Client: The target is a WD40 repeat domain-containing protein from Actinomadura madurae.

Its sequence: MGPAPPPPGRRLRGHAAEIRAIAFSPSGRRLATAGLDRTVVVWDAARRSKWAVLTGHSDVVLGLDFSRDDRTLLSSGGDQTITAWDLDLRRAAATVSALR

The starting nanobody: QVQLQESGGGLVQAGGSLRLSCAASGSLSRFGYVGWYRQAPGKEREQVAGIFIHGFPIYADSVKGRFTISRDNDTVYLQMNSLKPEDTAVYYCAAQEFLDSAGPGEFKYWGQGTQVTVSS

In silico complex, binder last:
């Protein structure tokens, strides 16, 4: 169990709108934030700086989940999709409709 | 030209288990996502599970806790436990290529299907 993330503000530097989701990677090396501006920002936790900006959702991003090996981030949005981001390449690997 | 081939279907009694395999003619590393779909007679095809590159799975509610998807470099597996007659269908694997940029994926590759029949 890693350290708790800091509480999100209504806006963080690096996002144009409110944050709706936050997650730490299992290693604690990365923090992901996302929300109303439809972007996912991945931060280098030690440097407290942007590491990647991941765009592609057409509506609010509501959920974030890191894979156990730190290599994949899933994001889910109000656009009814789930996108997997390959963090080694810092880009989308796939987008699918959310399963019910 | 990549081809997907399912195997592992068959007849099983309710409560039993089957393990489906989806083998690609090449490496699965070109695919960002592989999904399992099923279609019963007279019903629309539905996706029941899928797995993203690096092994991140997702499941439909109807199969959560009973089905487990996994992969290695060449093959995606669907372990189906506690099977019910309602799981009777032709099961297909389908894949999306690894995306070069953000945007909706397209299932361009489909297997020919494997029949699963669960008797009561």
């Amino acid at each position: 169990m890693g350290p708790a993330p800091p509480p999100p503000g209504r806006r963080l530097r690096g996002h144009a709108a409110e944050i709706r989701a936050i997650a730490f990677s299992p290693s604690g090396r990365r923090l992901a934030t996302a929300g109303l501006d439809r972007t996912v920002v991945v931060w280098d936790a030690a440097r407290r700086s942007k590491w990647a900006v991941l765009t592609g959702h057409s509506d609010v991003v509501l959920g974030l989940d890191f894979s156990r090996d730190d290599r994949t981030l899933l994001s889910s949005g109000g656009d009814q999709t789930i996108t997997a981001w390959d963090l080694d390449l810092r880009r989308a690997a796939a987008t699918v409709s959310a399963l019910r | 030209q990549v081809q997907l081939q399912e195997s592992g279907g068959g007849l099983v009694q309710a409560g039993g288990s089957l393990r489906l395999s989806c083998a690609a003619s090449g490496s699965l590393s070109r695919f960002g996502y592989v999904g399992w779909y099923r279609q019963a007679p007279g019903k629309e095809r539905e996706q029941v599970a899928g797995i993203f590159i690096h092994g991140f799975p997702i499941y439909a509610d109807s199969v959560k806790g009973r089905f487990t998807i996994s992969r290695d470099n060449d093959t995606v597996y669907l372990q189906m436990n506690s099977l019910k007659p309602e799981d009777t269908a032709v099961y297909y694997c389908a894949a999306q290529e690894f995306l070069d940029s953000a945007g909706p994926g397209e299932f361009k590759y489909w297997g020919q299907g494997t029949q699963v029949t669960v008797s009561s």

Consultant: All structures and outcomes here are a model's predictions, plausible but unconfirmed by measurement.

Client: Numbering straight along each chain, the first mutant has L99→T and G105→S in the binder's CDR3. L99 rests against target A93 and A94 and pairs backbones with A93, while G105 pairs backbones with target T95. What happens?

Consultant: Predicted affinity is about the same, so the starting design remains our reference, the best so far. Binder T99 keeps the backbone hydrogen bond but loses the packing, S105 only grazes target T95, and binder F98 comes off target D86. The contacts don't explain why these losses cost so little.

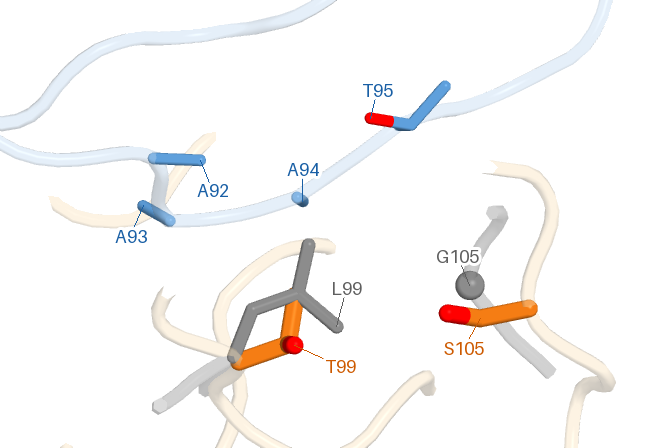
Binder L99→T and G105→S beside target A92 to T95, with old side chains in gray, new ones in orange and target residues in blue. These views use one predicted model apiece and draw its polar contacts as dashes; the discussion ignores those that don't recur across predictions.

Client: What about F52→I in CDR2? That ring lies against target L74, I82, A84, A94 and V96.

Consultant: Computed binding goes down sharply, and the nanobody can no longer be placed with confidence. Isoleucine is hydrophobic too, but its smaller, branched shape probably cannot cover this broad nonpolar patch as a flat ring does.

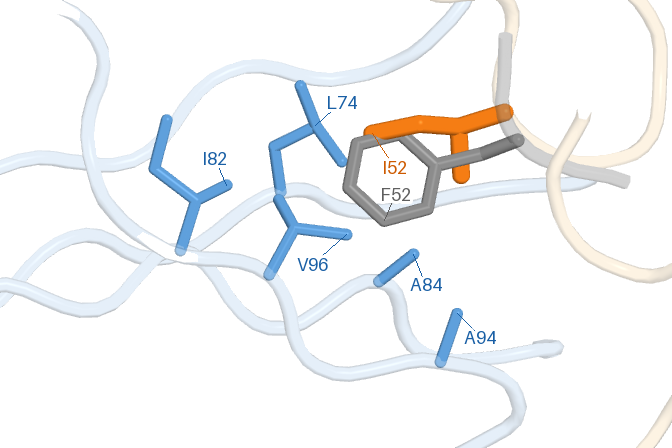
Binder F52→I with target L74, I82, A84, A94 and V96.

Client: In CDR1, G32 just brushes target A93 and A94. How does G32→V fare?

Consultant: It underperforms badly in silico, with no reliable binding position to inspect. There may be too little room for a side chain, or the loop may need a backbone shape that glycine adopts more easily.

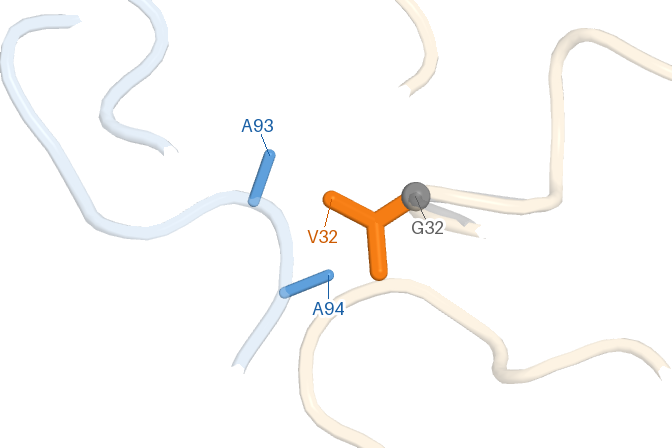
Binder G32→V, laid onto the reference's pose, near target A93 and A94.

Client: And S101→G? This CDR3 serine makes no lasting contact with the target.

Consultant: Predicted affinity rises, and this mutant becomes the reference. The glycine makes no lasting contact either, so the cause is unclear. Perhaps its freer backbone lets CDR3 turn with less strain.

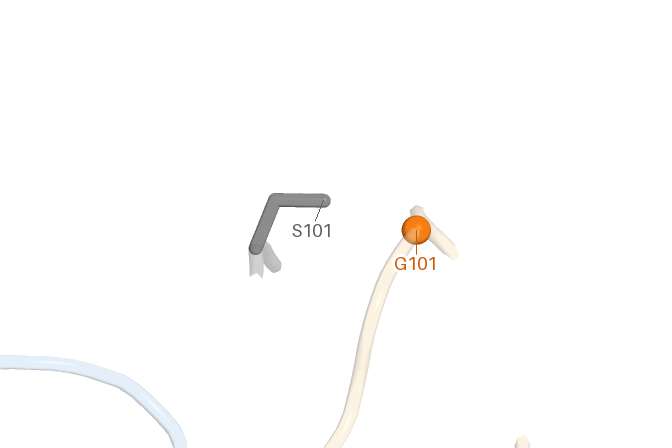
Binder S101→G, with the old binder laid onto the new pose and no target residue close enough to draw.

Client: Take F56→I together with E97→K. In CDR2, F56 lies on target D65, F66, S67, T72 and L74, while E97 in CDR3 skims target A93.

Consultant: Predicted affinity falls steeply, and no dependable complex emerges. Removing a well-packed ring could be responsible, as could reversing a charge in CDR3. With both made together, the blame can't be divided.

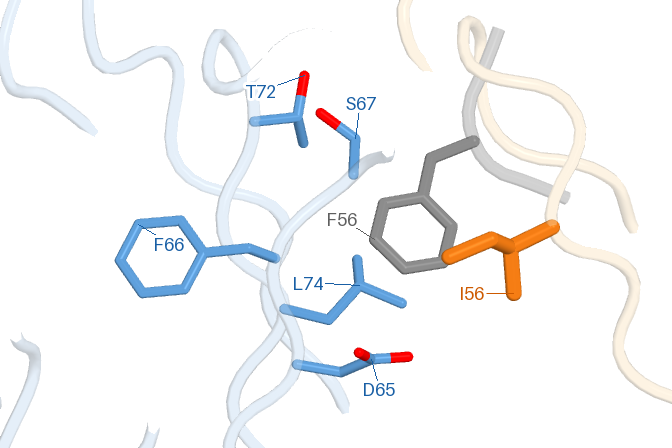
Binder F56→I with target D65, F66, S67, T72 and L74.

Client: G103 in CDR3 hardly reaches target T95. What does G103→Y do?

Consultant: It is predicted to be harmful. The tyrosine still only grazes T95, although binder A102 now meets target G56. The loop probably gives up glycine's flexibility for a ring that finds little to lie against.

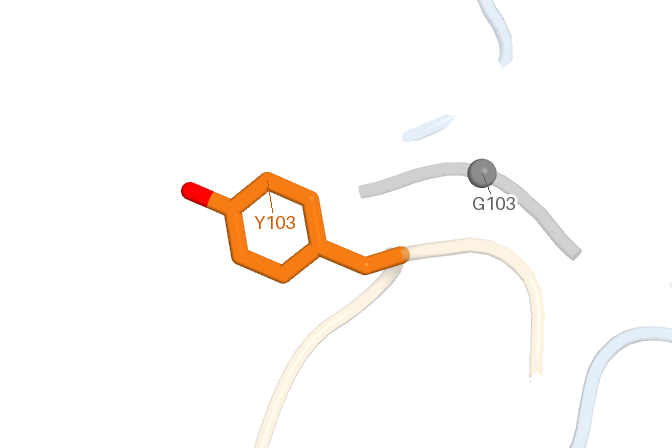
Binder G103→Y, with no target residue near enough to show.

Client: Next is D100→Y in CDR3. The aspartate forms a salt bridge with target R91 in the starting design, but has no consistent partner in the reference.

Consultant: Computed binding goes down. The tyrosine hydrogen-bonds to target R91 and rests against it, and binder P104 settles onto target T95, so the contacts don't account for the decline. Aspartate might suit the loop's shape or its exposure to water better.

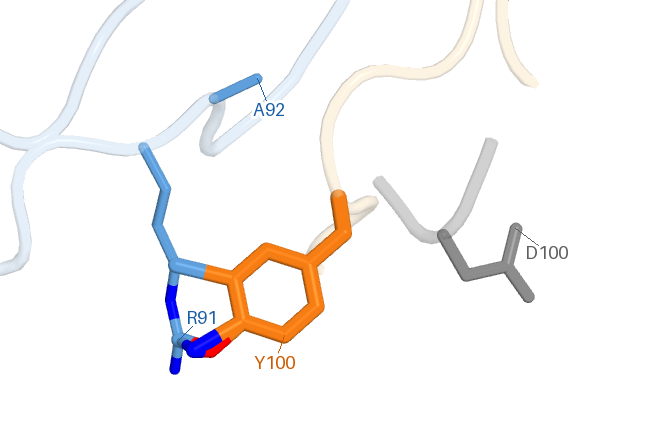
Binder D100→Y beside target R91 and A92.

Client: H54 in CDR2 sits against target R71 and D86 and hydrogen-bonds to both. What comes of H54→E?

Consultant: Predicted affinity is lower. The glutamate loses those bonds, leans on target T72 and ends up near target D69. Repulsion between the two acids is a likely contributor, since this region carries several aspartates alongside its arginine.

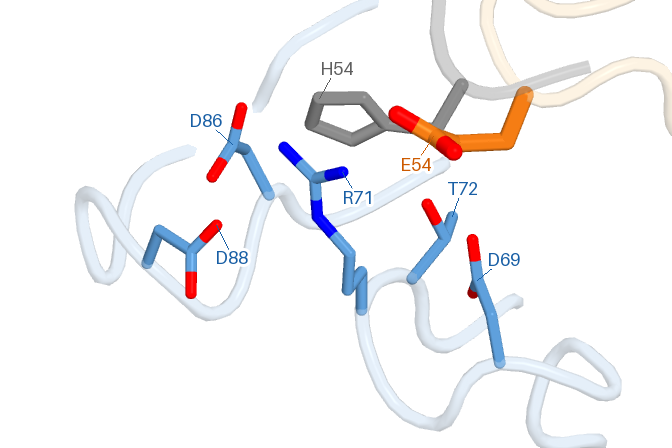
Binder H54→E among target D69, R71, T72, D86 and D88.

Client: How about G32→T, at the CDR1 glycine that lightly touches target A93 and A94?

Consultant: It underperforms by a wide margin in silico. Threonine meets target A93 and hydrogen-bonds to its backbone, and binder P104 gains contact with target T95. However, binder H54 loses its bonds to target R71 and D86, and binder F56 leaves target T72. As with valine, added bulk may be the trouble, here apparently unsettling CDR2.

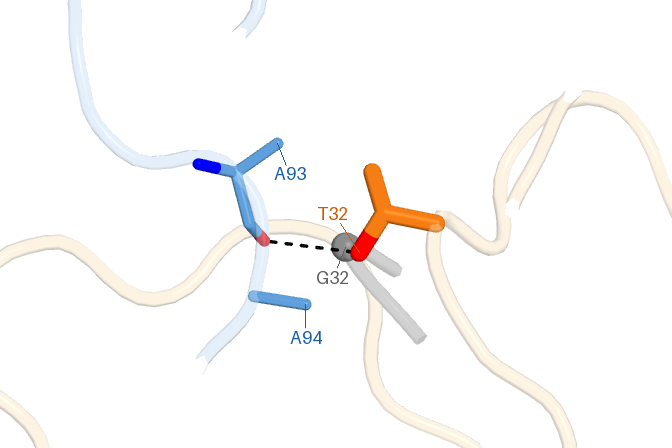
Binder G32→T next to target A93 and A94.

Client: Consider A102→P with P104→I in CDR3. A102 has no regular target contact, and P104 just skims target T95.

Consultant: The pair outperforms the reference in silico and is carried forward alongside S101→G. Binder P102 stays clear of the target, while I104 lies against target T81, T95 and V96. The added packing may help, or moving the proline may favor a useful loop shape. This mutant alone can't distinguish the two.

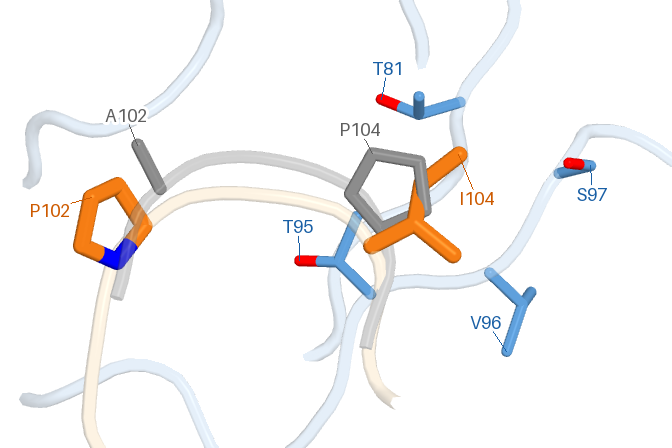
Binder P104→I and A102→P with target T81, T95, V96 and S97.

Client: What if G32→T comes with F52→N? Binder G32 grazes target A93 and A94, and F52 covers target L74, I82, A84, A94 and V96.

Consultant: Predicted affinity is far lower, and the binder's position becomes uncertain. G32→T is already damaging alone in an earlier reference, so asparagine's share is unknown, though a small polar amide seems a poor match for that nonpolar patch.

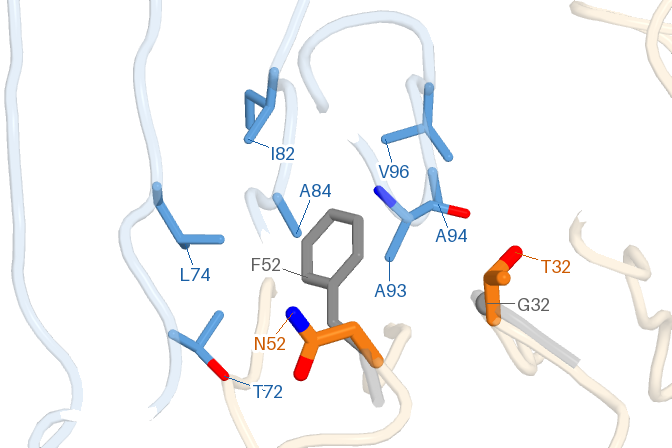
Binder F52→N and G32→T, laid onto the reference's pose, with target L74, I82, A84, A93, A94 and V96.

Client: In the reference, I58 of CDR2 rests on the target's L99. What follows from I58→D?

Consultant: Predicted affinity falls. The aspartate still touches that leucine and hydrogen-bonds to its backbone. Binder H54 and binder L99 gain packing on target T72 and T95 respectively, but H54 loses its bonds to target R71 and D86. A charge beside a leucine is probably costly to strip of water, and may shift CDR2.

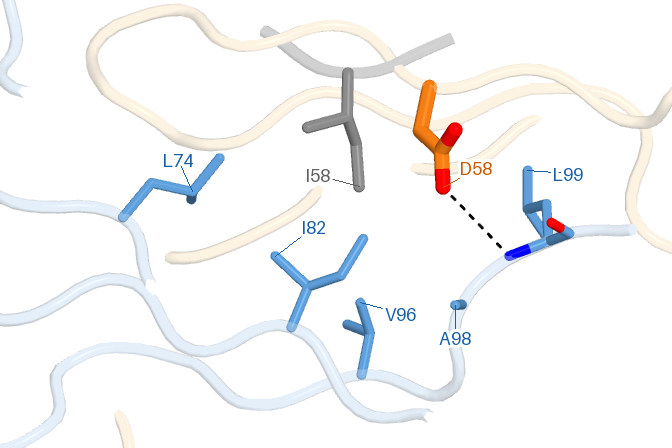
Binder I58→D with target L74, I82, V96, A98 and L99.

Client: Now G32→Y with F107→L. Both binder residues make only glancing contact, G32 with target A93 and A94, and F107 in CDR3 with target V96.

Consultant: Computed binding goes down a long way. The tyrosine presses on both alanines, L107 has no stable contact, and binder H54 loses its hold on target R71 and D86. This resembles the disturbance with threonine at 32, suggesting crowding again, though F107→L may contribute.

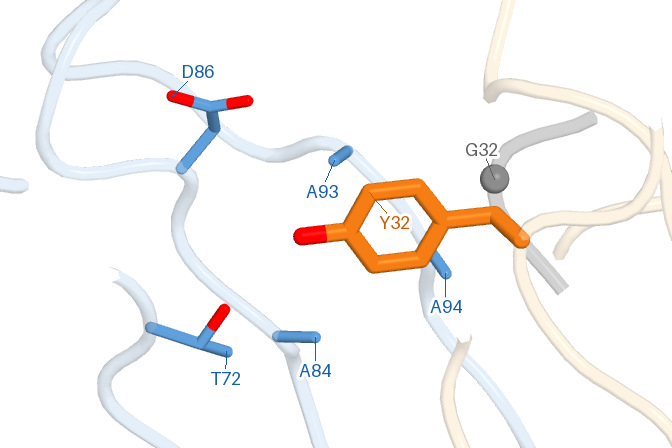
Binder G32→Y with target T72, A84, D86, A93 and A94.

Client: What does E97→N do by itself? That CDR3 glutamate scarcely meets target A93.

Consultant: It is predicted to be very harmful, leaving no trustworthy arrangement of the complex. So faint a contact can't explain that. The glutamate may support the nanobody's own loop structure, which would also fit the mutant containing E97→K.

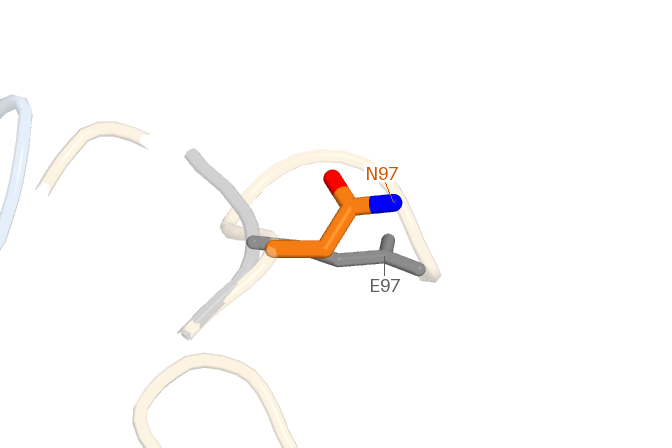
Binder E97→N, laid onto the reference's pose, with no target residue within drawing range.

Client: And its neighbor, Q96→H? The glutamine lightly touches target A94, T95 and V96 in the reference, and hydrogen-bonds to the T95 backbone in the starting design.

Consultant: Predicted affinity falls sharply, with no convincing placement of the binder. A rigid histidine ring probably can't reproduce the reach and bonding geometry of glutamine beside this target strand.

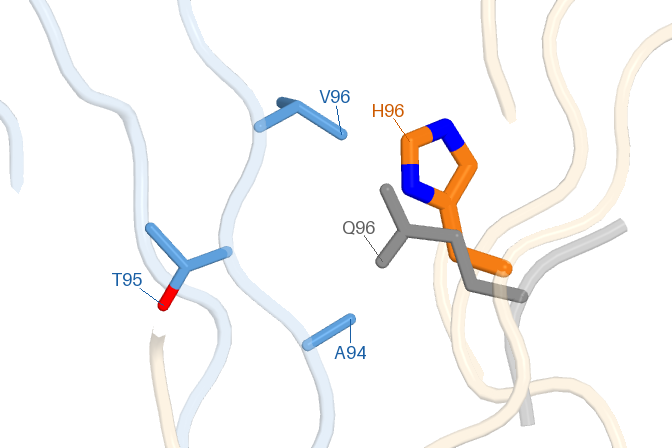
Binder Q96→H alongside target A94, T95 and V96.

Client: The binder's L99 lies on target A93 and A94, and its backbone hydrogen-bonds to target R91 and A93. How does L99→M compare?

Consultant: It is predicted to be harmless but no real gain, so the reference stays. Methionine keeps the backbone pairing with A93, loses the bond to R91 and spreads along target A92 to T95. Since threonine also keeps that pairing and is tolerated, the backbone probably matters more here than the side chain.

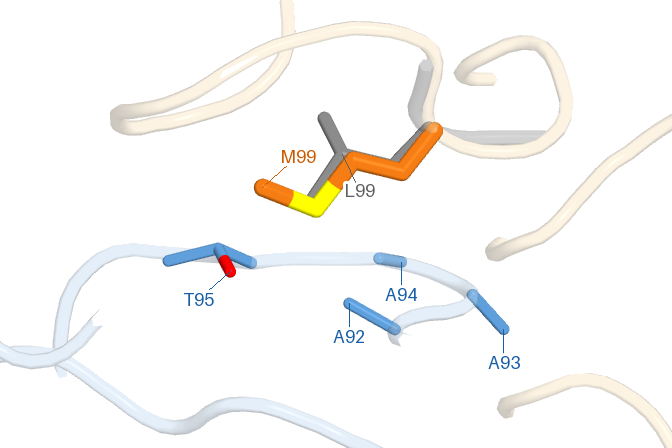
Binder L99→M along target A92, A93, A94 and T95.

Client: What about G32→D with I53→V? Binder G32 brushes target A93 and A94, while I53 in CDR2 grazes target T72, D86 and A93.

Consultant: This mutant greatly underperforms in silico and finds no well-defined position on the target. Its effects can't be separated, but every mutant with a side chain at 32 fares poorly, making the aspartate the likelier cause.

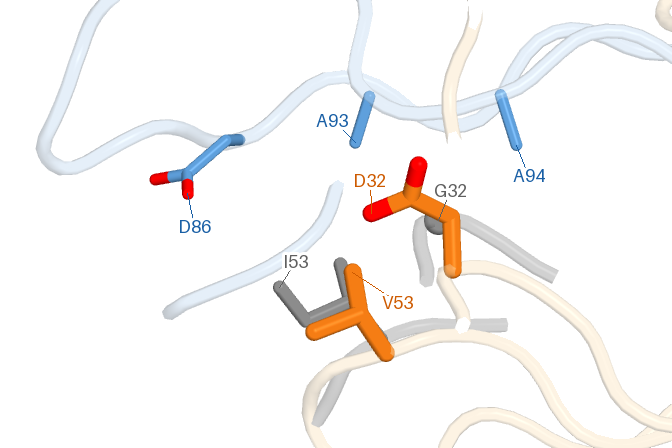
Binder I53→V and G32→D with target D86, A93 and A94.

Client: G55 in CDR2 has no persistent contact with the target. What happens with G55→D?

Consultant: Computed binding goes up, making this the new reference. The aspartate has no persistent contact either, but binder I53 now rests on target D86, and H54 gains hydrogen bonds to target T72 and the R71 backbone. Meanwhile H54 gives up its bond to D86, and binder I104 comes off target V96. The benefit seems indirect, perhaps through a reshaped CDR2 turn.

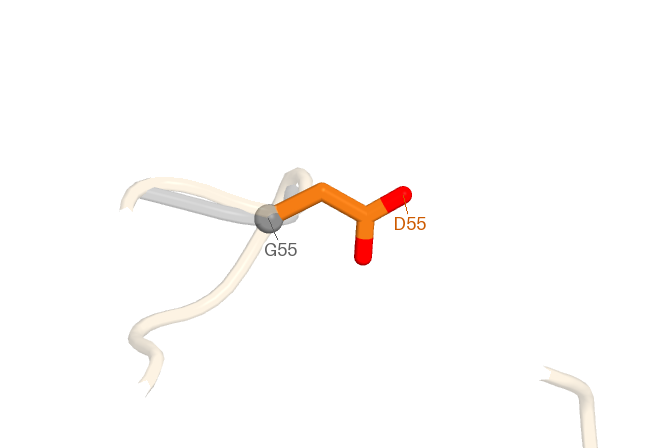
Binder G55→D, with no target residue close enough to appear.

Client: And I104→P, which restores the original CDR3 proline? The isoleucine currently sits against target T81 and T95.

Consultant: Predicted affinity is essentially unchanged, and the reference keeps isoleucine. Proline only skims T95, so isoleucine's packing appears dispensable in this setting. That cautions against crediting it for the earlier gain shared with A102→P.

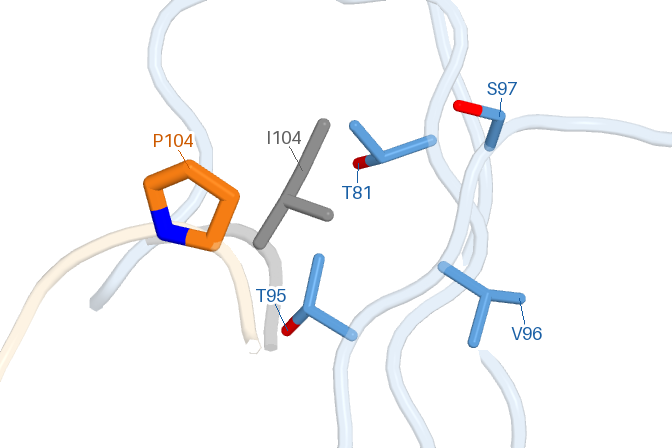
Binder I104→P with target T81, T95, V96 and S97.

Client: Which design comes out best overall?

Consultant: The one carrying G55→D, S101→G, A102→P and P104→I. Its predicted affinity is far higher than the starting design's, and its interface is modelled with confidence.

Its sequence: QVQLQESGGGLVQAGGSLRLSCAASGSLSRFGYVGWYRQAPGKEREQVAGIFIHDFPIYADSVKGRFTISRDNDTVYLQMNSLKPEDTAVYYCAAQEFLDGPGIGEFKYWGQGTQVTVSS

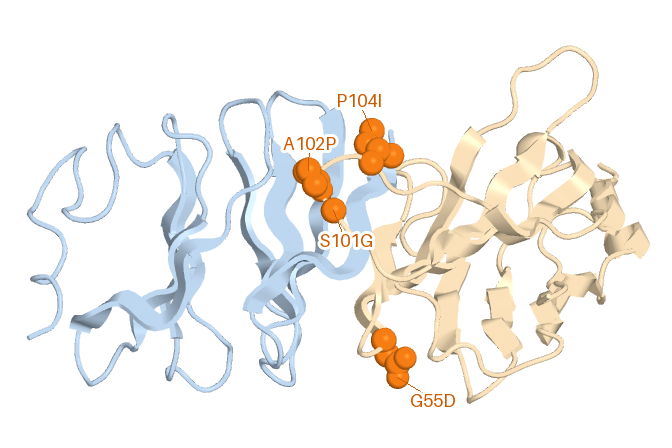
The whole final complex, with the target in pale blue, the binder in pale orange and side chains that differ from the start as orange spheres.

Client: So what does this target want from a binder?

Consultant: The predictions favor aromatic rings against its strands: binder F52 on target L74, I82, A84, A94 and V96, and probably F56 around target F66, though F56 is never changed alone. Binder Y33 adds packing on target V96, and nonpolar I58 is preferred to aspartate beside target L99. At the polar edge, they favor H54 hydrogen-bonding to target R71 and T72.

Backbone bonds carry much of the remaining modelled interface. Binder L99, G105 and D61 pair with the backbones of target A93, T95 and R100 respectively, and binder Q96 also bonds to the T95 backbone. Binder positions 99, 104 and 105 tolerate some variation, whereas G32, Q96 and E97 are best kept. Residues that may shape the loops matter too, with D55, G101 and the P102 and I104 pair all favored.

The predictions argue against a side chain at binder position 32, losing the ring at 52, acids at 54 or 58, and tyrosine at 100 or 103, even where the replacement makes new contacts of its own.